# Side-chain swaps in a minibinder against a bacterial NUDIX domain-containing protein

The binder covered a patch of strands, loops and helices on a bacterial NUDIX domain-containing protein, where aromatic and aliphatic side chains lay among charged ones. All structures and outcomes described here came from computation rather than experiment.

Target sequence: MRHLTTRYHIDTPEDFITANQQTMLTRLATRAIVVRENQILMLYTQRYHDYSLPGGGVDAGEDIEQGLIRELQEETGAQDIRNINAFGLYEEYRPWLRDGHTSVNMLSYCFTCDIDNQLAETQFEAHEINNGMMPVWIDIDEAIEHNLETIANSSKKGLSIERETFLLKLIKQELLSQY

Starting binder, 67 residues: VEEAKVIEFSDGSRRLLVAVDEQLGDGLHFVVYIYVLDEDGNITDNYSAYIYSADGNFDDDYRVITN

This is the structural model for those sequences.
């Protein structure tokens, strides 16, 4: 899968990561890209005022595509998930201090896929419900504009909003640029 | 406090990392505090916190900066 970018969070600069690779934890995640005409399937999180791609961490013993299907079904109620194709890898580093680790390398494997027209019921975890998370179809420009406003104006933002906004801009450029 | 460690950046500046499990309003979180240390090794008011969900969900993680 092609590498899209590497983001070093401010408290894990590149030289620190290079010097401390022996104490780095690696975490795998998946992101689903489901586009339909000019719309994209997103999650809106009321707590952070952002749009994010469906997805999440890959479970132990689960392959990346199994994790993609599971997260997409749970968070959106998507059915008949098919035509799964690699889009790209988003890499980031953050502080992490547990079990001898001093950083985490978070790898987001992003895939395009198709789904059935109708969504089933979601299976949100308790924290997702508490954060006011819901699946929505939204115009990709509206999602980008909303996230950019949140980055500029919100005093409390999720660690992922820059990743999601970067991905949305790239999705527009590559999958919707023919307009 | 679950763990604490002093780290040094390439410019010689130092940070104190402190990991805790912390009950915040919506549940238990894993938090990594990063405090900037002065030249004498004292903790300054300059810090950030990386707040992770206890179950490892990346989408509700956030950072707080006080300076």
């Amino acid at each position: 899968m092609r590498h899209l970018t590497t983001r070093y969070h401010i408290d894990t600069p590149e030289d620190f990561i290079t010097a401390n690779q022996q104490t780095m934890l690696t975490r795998l995640a998946t992101r689903a890209i489901v586009v339909r005409e000019n719309q994209i399937l997103m999650l809106y999180t009321q707590r952070y005022h952002d749009y994010s791609l469906p997805g999440g961490g890959v479970d132990a013993g689960e392959d990346i595509e199994q994790g993609l299907i599971r997260e997409l079904q749970e968070e959106t109620g998507a059915q008949d998930i098919r035509n799964i194709n690699a889009f790209g890898l988003y890499e980031e580093y953050r502080p992490w201090l547990r079990d001898g680790h001093t950083s985490v390398n978070m790898l987001s494997y992003c895939f395009t896929c198709d789904i059935d027209n109708q969504l089933a019921e979601t299976q949100f975890e308790a924290h997702e419900i508490n954060n006011g998370m819901m699946p929505v179809w939204i115009d990709i420009d509206e999602a980008i504009e909303h996230n950019l406003e949140t980055i500029a104006n919100s005093s409390k933002k999720g660690l992922s909003i820059e990743r999601e906004t970067f991905l949305l801009k790239l999705i527009k450029q590559e999958l919707l640029s023919q307009y | 406090v679950e763990e604490a460690k002093v780290i040094e950046f390439s410019d010689g500046s130092r940070r104190l990392l402190v990991a805790v499990d912390e009950q915040l309003g919506d549940g238990l979180h894993f938090v990594v505090y990063i405090y900037v240390l002065d030249e004498d090794g004292n903790i300054t008011d300059n810090y950030s916190a990386y707040i992770y969900s206890a179950d490892g969900n990346f989408d509700d993680d956030y950072r707080v900066i006080t300076n």

Each candidate was made from the working design, the best sequence up to that point, and compared with it. Residues belong to the binder unless marked as the target's.

1. D55L replaced a loop aspartate that lay near the like-charged target E125. The candidate ranked about level with the start and was set aside. L55 found no lasting partner, and salt bridges from D59 to target R163 and from R63 to target D11 disappeared, perhaps offsetting any relief of repulsion.

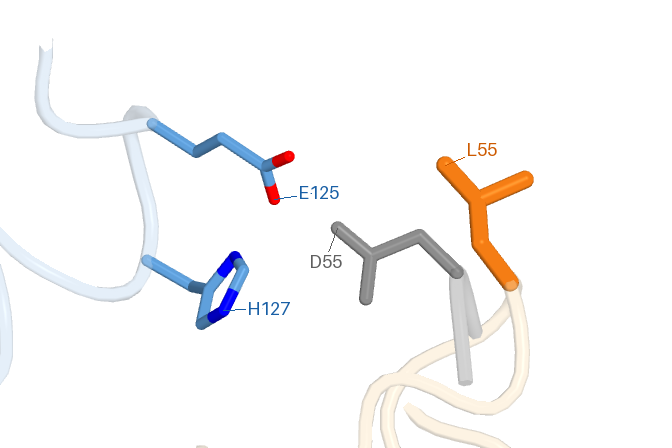
D55L near target E125 and H127, with the old side chain gray, the new one orange and target residues blue. Only one of the repeated predictions is pictured each time, with dashes for its possible hydrogen bonds; the text counts only contacts that most of the models share.

2. D21V removed a strand 2 salt bridge to target R98, and G56N changed a loop glycine whose backbone hydrogen-bonded to target R27. Predicted affinity hardly moved, so neither swap was kept. V21 made no regular contact, but N56 lay against target W96 and hydrogen-bonded to target R98, possibly in compensation.

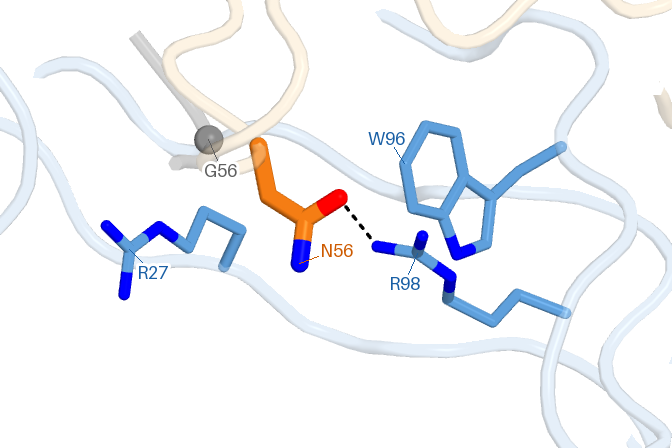
G56N with target R27, W96 and R98.

3. F30M altered a strand 3 ring resting on target W96 and R98, while Y62F altered a loop ring against target Y48 and K156. The result was a near tie, and the working design stood. M30 retained the same partners, suggesting that another bulky nonpolar group could serve there, and F62 kept only target Y48.

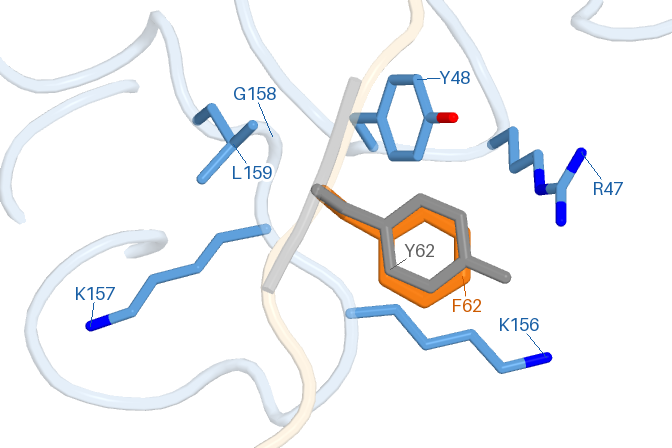
Y62F near target Y48 and K156.

4. A19V enlarged a strand 2 alanine that touched target L97. This candidate ranked worse. It could not be placed reliably on the target, so the cause was uncertain, but a branched side chain may have been too large for the space.

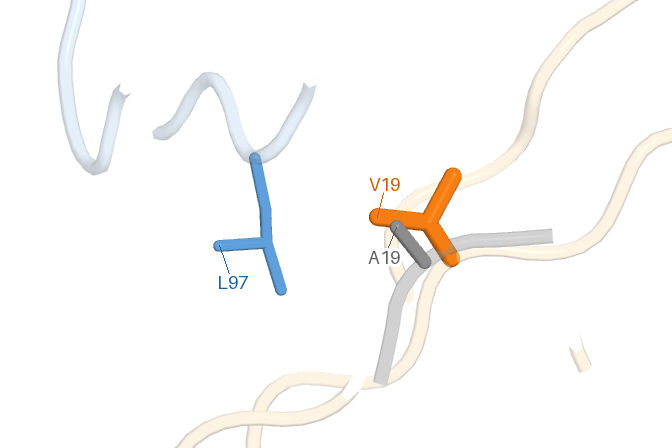
A19V beside target L97.

5. D21Y exchanged the aspartate paired with target R98 for tyrosine, and G25D changed a loop glycine with no stable contact. The pair came out ahead in the prediction and entered the working design. Y21 hydrogen-bonded to target R98, while D25 had no consistent partner in this model. F58 gained contacts with target L25, R94 and V104, so better seating of its loop may have helped, though neither swap could be credited alone.

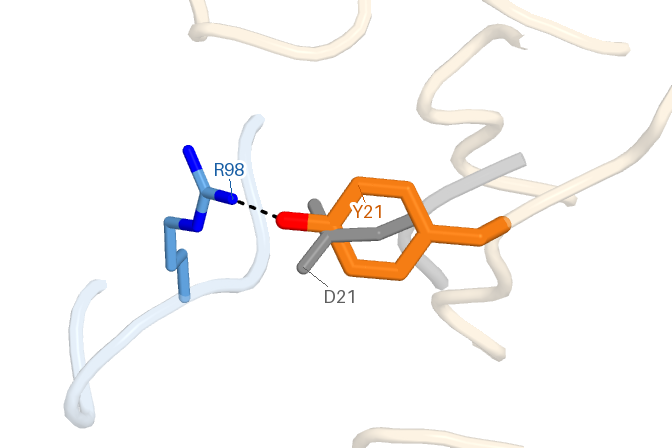
D21Y beside target R98.

6. V18Y, Y21Q and D60L were combined. On strand 2, V18 had grazed target L97 and Y21 had bonded to target R98; the loop residue D60 had formed a salt bridge with target R47 and hydrogen bonds with target Y48 and N131. Predicted affinity fell sharply, and the swaps were dropped. No dependable binding geometry emerged, leaving lost polar contacts and added bulk as possible causes.

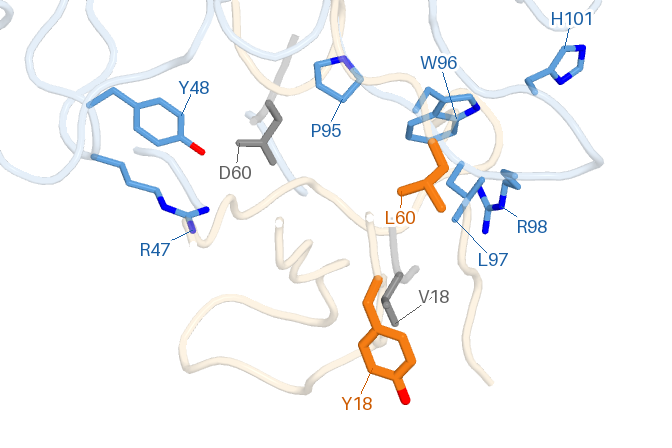
V18Y and D60L laid onto the earlier design's pose, near target R47, Y48 and L97.

7. S10Q, Y50K and F58M changed separate patches. S10, in a loop, had hydrogen-bonded to target D15. Y50, on strand 4, had bonded to target D11 and lain against target P95 and L159, while the loop ring of F58 sat among target L25, R27, W96, V104 and M106. The candidate ranked far worse. Its placement was unresolved, but removing well-embedded aromatic rings was a plausible cost.

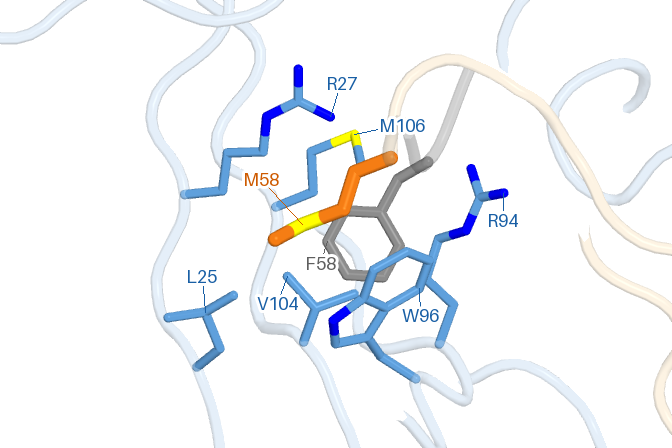
F58M among target L25, R27, W96, V104 and M106.

8. F30Q replaced the ring against target W96 and R98, and D60R reversed the charge paired with target R47. The combination underperformed in silico. Q30 only brushed target L97 and R98, R60 rested on target Y48, and F58 lost touch with target V104 and M106. Thinner packing and the missing salt bridge could both have contributed.

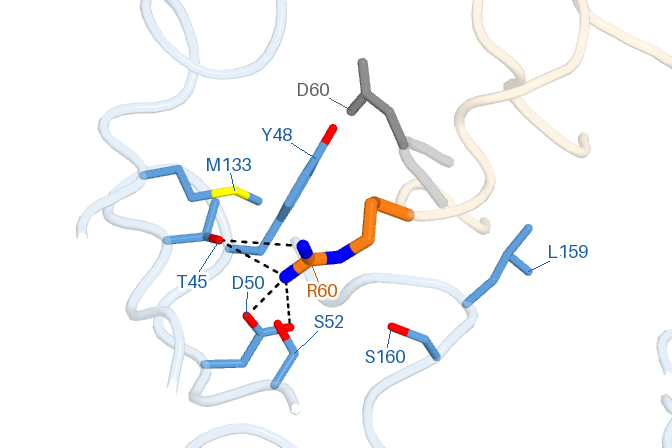
D60R near target Y48, D50 and L159.

9. E3L and I7L both lay on strand 1. E3 had touched target L97 and hydrogen-bonded to the backbone of target D99, and I7 had contacted target F16 and T102. The candidate came out behind in the prediction. L3, whose side chain cannot hydrogen-bond, scarcely reached target L97, and L7 kept only target F16, suggesting a looser fit along this strand.

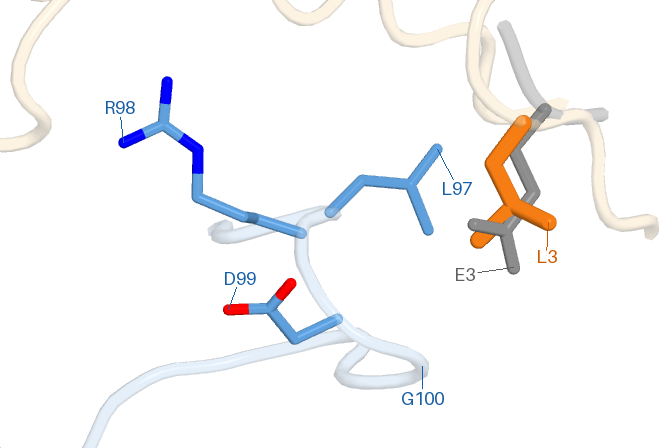
E3L beside target L97, R98, D99 and G100.

10. F9Y added a hydroxyl to a strand 1 ring lying against target P13 and F16. Predicted affinity rose, and the swap was carried forward. Y9 stayed on target F16 and hydrogen-bonded to the backbone of target D11. R15 also gained a salt bridge to target D11, and L17 reached target L97. The hydroxyl probably supplied a polar anchor while preserving aromatic packing.

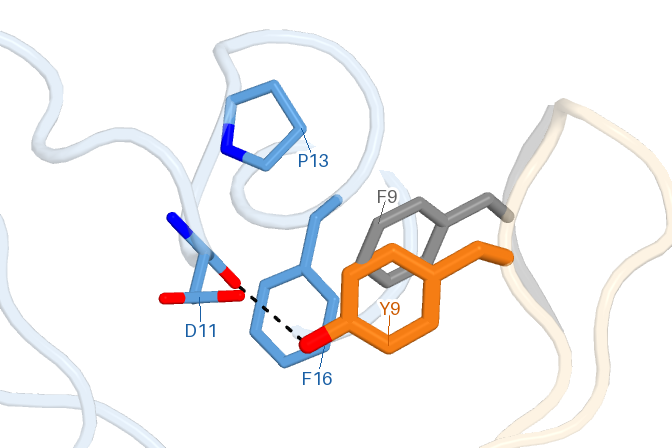
F9Y with target D11, P13 and F16.

11. I7H, D25P and R63Y came together. I7 had touched target F16 and T102, D25 by now formed a salt bridge with target R47, and R63 on strand 5 sat near that same positive charge. The candidate underperformed by a wide margin in silico. H7 retained only target F16 and P25 had no steady partner, although Y63 bonded to target R47 and met target Y48 and K156. A more polar residue at position 7 may have been costly, but its effect was not isolated.

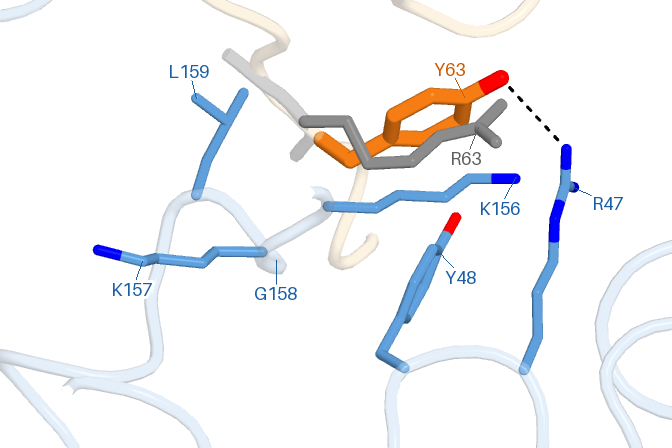
R63Y near target R47, Y48 and K156.

12. E3P removed a glutamate that lay along target L97 and R98 and bonded to the backbone of target D99 and G100, while Y21D reverted the tyrosine bonded to target R98. The pair ranked worse. P3 made only glancing contact with target L97, and D21 did not recover its salt bridge, so either loss might have mattered.

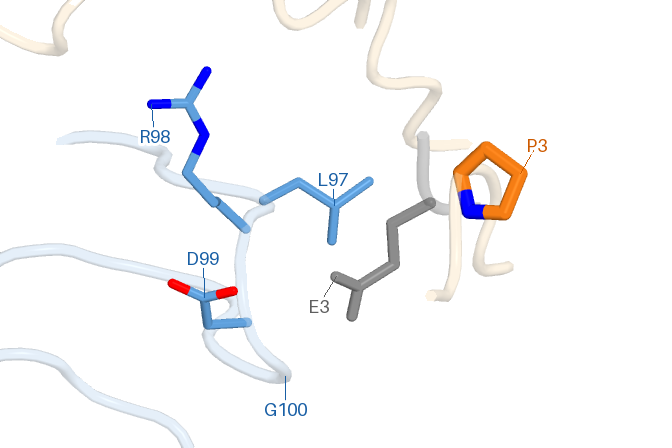
E3P near target L97, R98, D99 and G100.

13. Y50N and Y62Q turned tyrosines into amides. Y50 had engaged target D11, P95 and L159, and Y62 now lay against target R94, G158 and L159. The candidate came out far behind in the prediction. No trustworthy arrangement of the complex was found; the smaller polar groups presumably could not replace the rings around target L159.

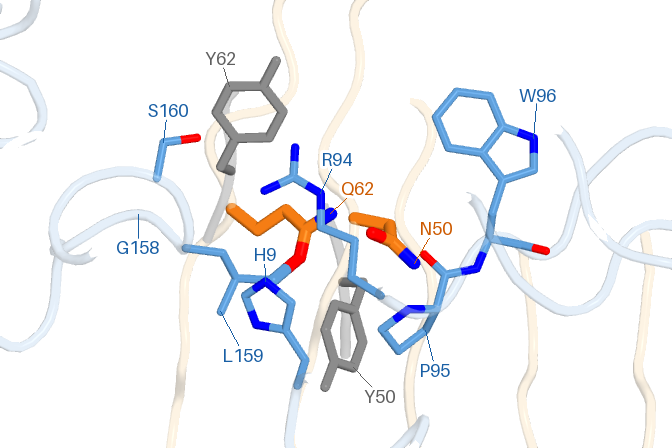
Y62Q and Y50N near target R94, P95, G158 and L159.

14. E3P was tested alone, again replacing the glutamate that ran along target residues L97 to G100. Predicted affinity fell. P3 merely skimmed target L97, and this swap could have accounted for the setback of candidate 12. Like leucine, proline lacks a polar tip, and it may also have distorted the strand.

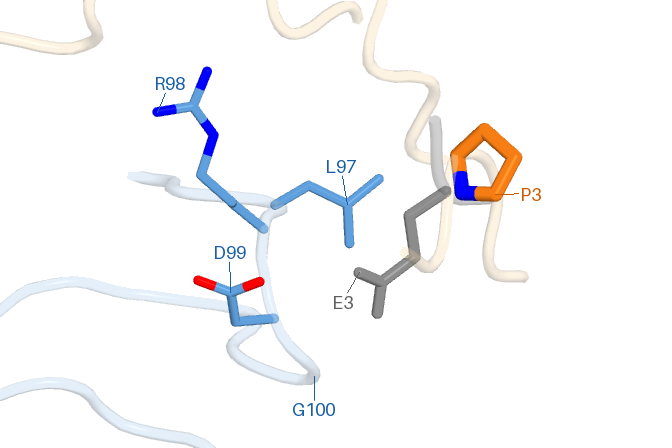
E3P alongside target residues L97 to G100.

15. L17W, D25P and F30Y were made together. L17 on strand 2 had touched only target L97, D25 had paired with target R47, and F30 had rested on target W96 and R98. The candidate outperformed the working design in silico and replaced it. W17 spanned target F16, P95, L97 and T102, while Y30 kept its packing and added a hydrogen bond to the backbone of target L97. Together these gains probably outweighed the lost salt bridge at position 25 and the loss of E3's hydrogen bonds.

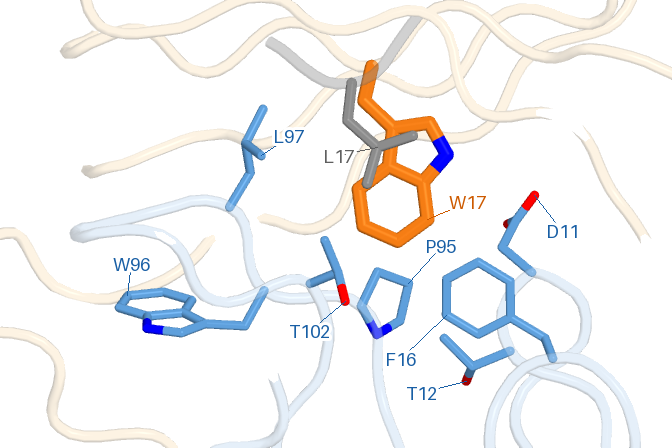
L17W among target F16, P95, L97 and T102.

16. Y30W enlarged the ring on target W96 and R98, and Y52I replaced a strand 4 tyrosine that bonded to the backbone of target P95 and touched target W96 and L159. A steep fall in predicted affinity followed. W30 kept the bond to target L97 but left target W96, and I52 retained only target W96. Either swap could have spoiled the fit around that tryptophan.

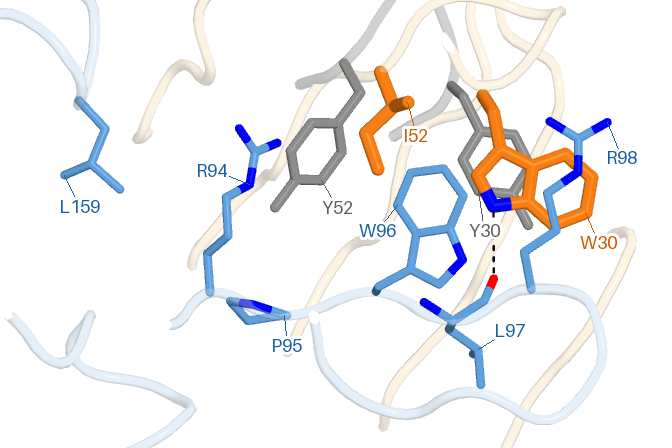
Y30W and Y52I around target P95, W96, L97 and R98.

17. Y52R replaced the same tyrosine on target P95, W96 and L159, and R63S shortened an arginine now resting on target Y48. The candidate ranked worse and was not kept. R52 still touched target W96 but lacked the bond to target P95 and brought positive charge near target R98. Those costs may have exceeded the value of a new backbone hydrogen bond between S63 and target K157.

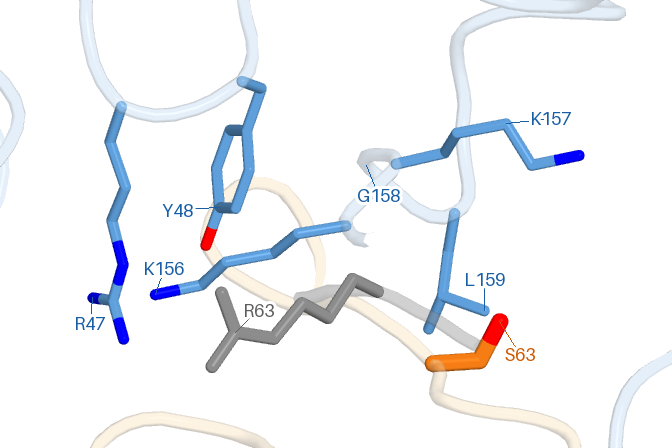
R63S near target Y48, K157 and L159.

Candidate 15 was the best overall. It carried F9Y, L17W, D21Y, G25P and F30Y relative to the start, ranked far better than that sequence, and had a confidently predicted interface.

Final sequence: VEEAKVIEYSDGSRRLWVAVYEQLPDGLHYVVYIYVLDEDGNITDNYSAYIYSADGNFDDDYRVITN

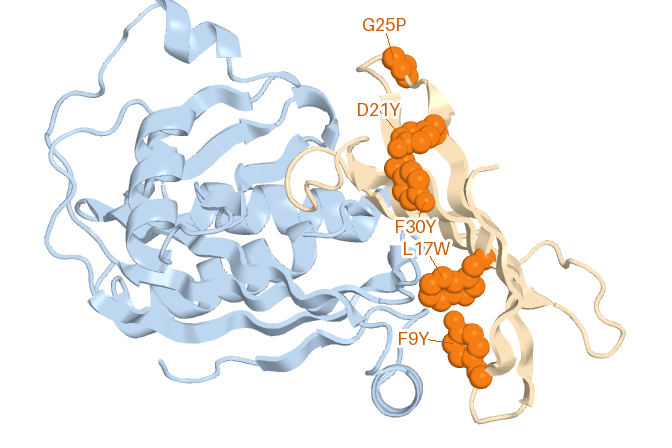
The final complex, with the target pale blue, the binder pale orange and side chains that differ from the start as orange spheres.

The predictions favored aromatic side chains gathered around target P95, W96, L97 and R98 and reaching toward target F16 and L159. Tryptophan suited the broad site at position 17, and tyrosine suited positions 9, 30, 50 and 52, where a ring could pack while its hydroxyl found target D11 or exposed backbone. F58 occupied the patch by target V104 and M106, Y62 covered target L159, and Y21 bonded to target R98. Among these aromatic positions, only 9 was tested alone.

Single swaps also favored small alanine over valine at 19 and glutamate over proline at 3. The changes to avoid, judged less certainly from combined swaps, were removing the rings at 50, 52, 58 or 62, placing glutamine at 30, replacing isoleucine at 7 and giving up the negative charge at 60.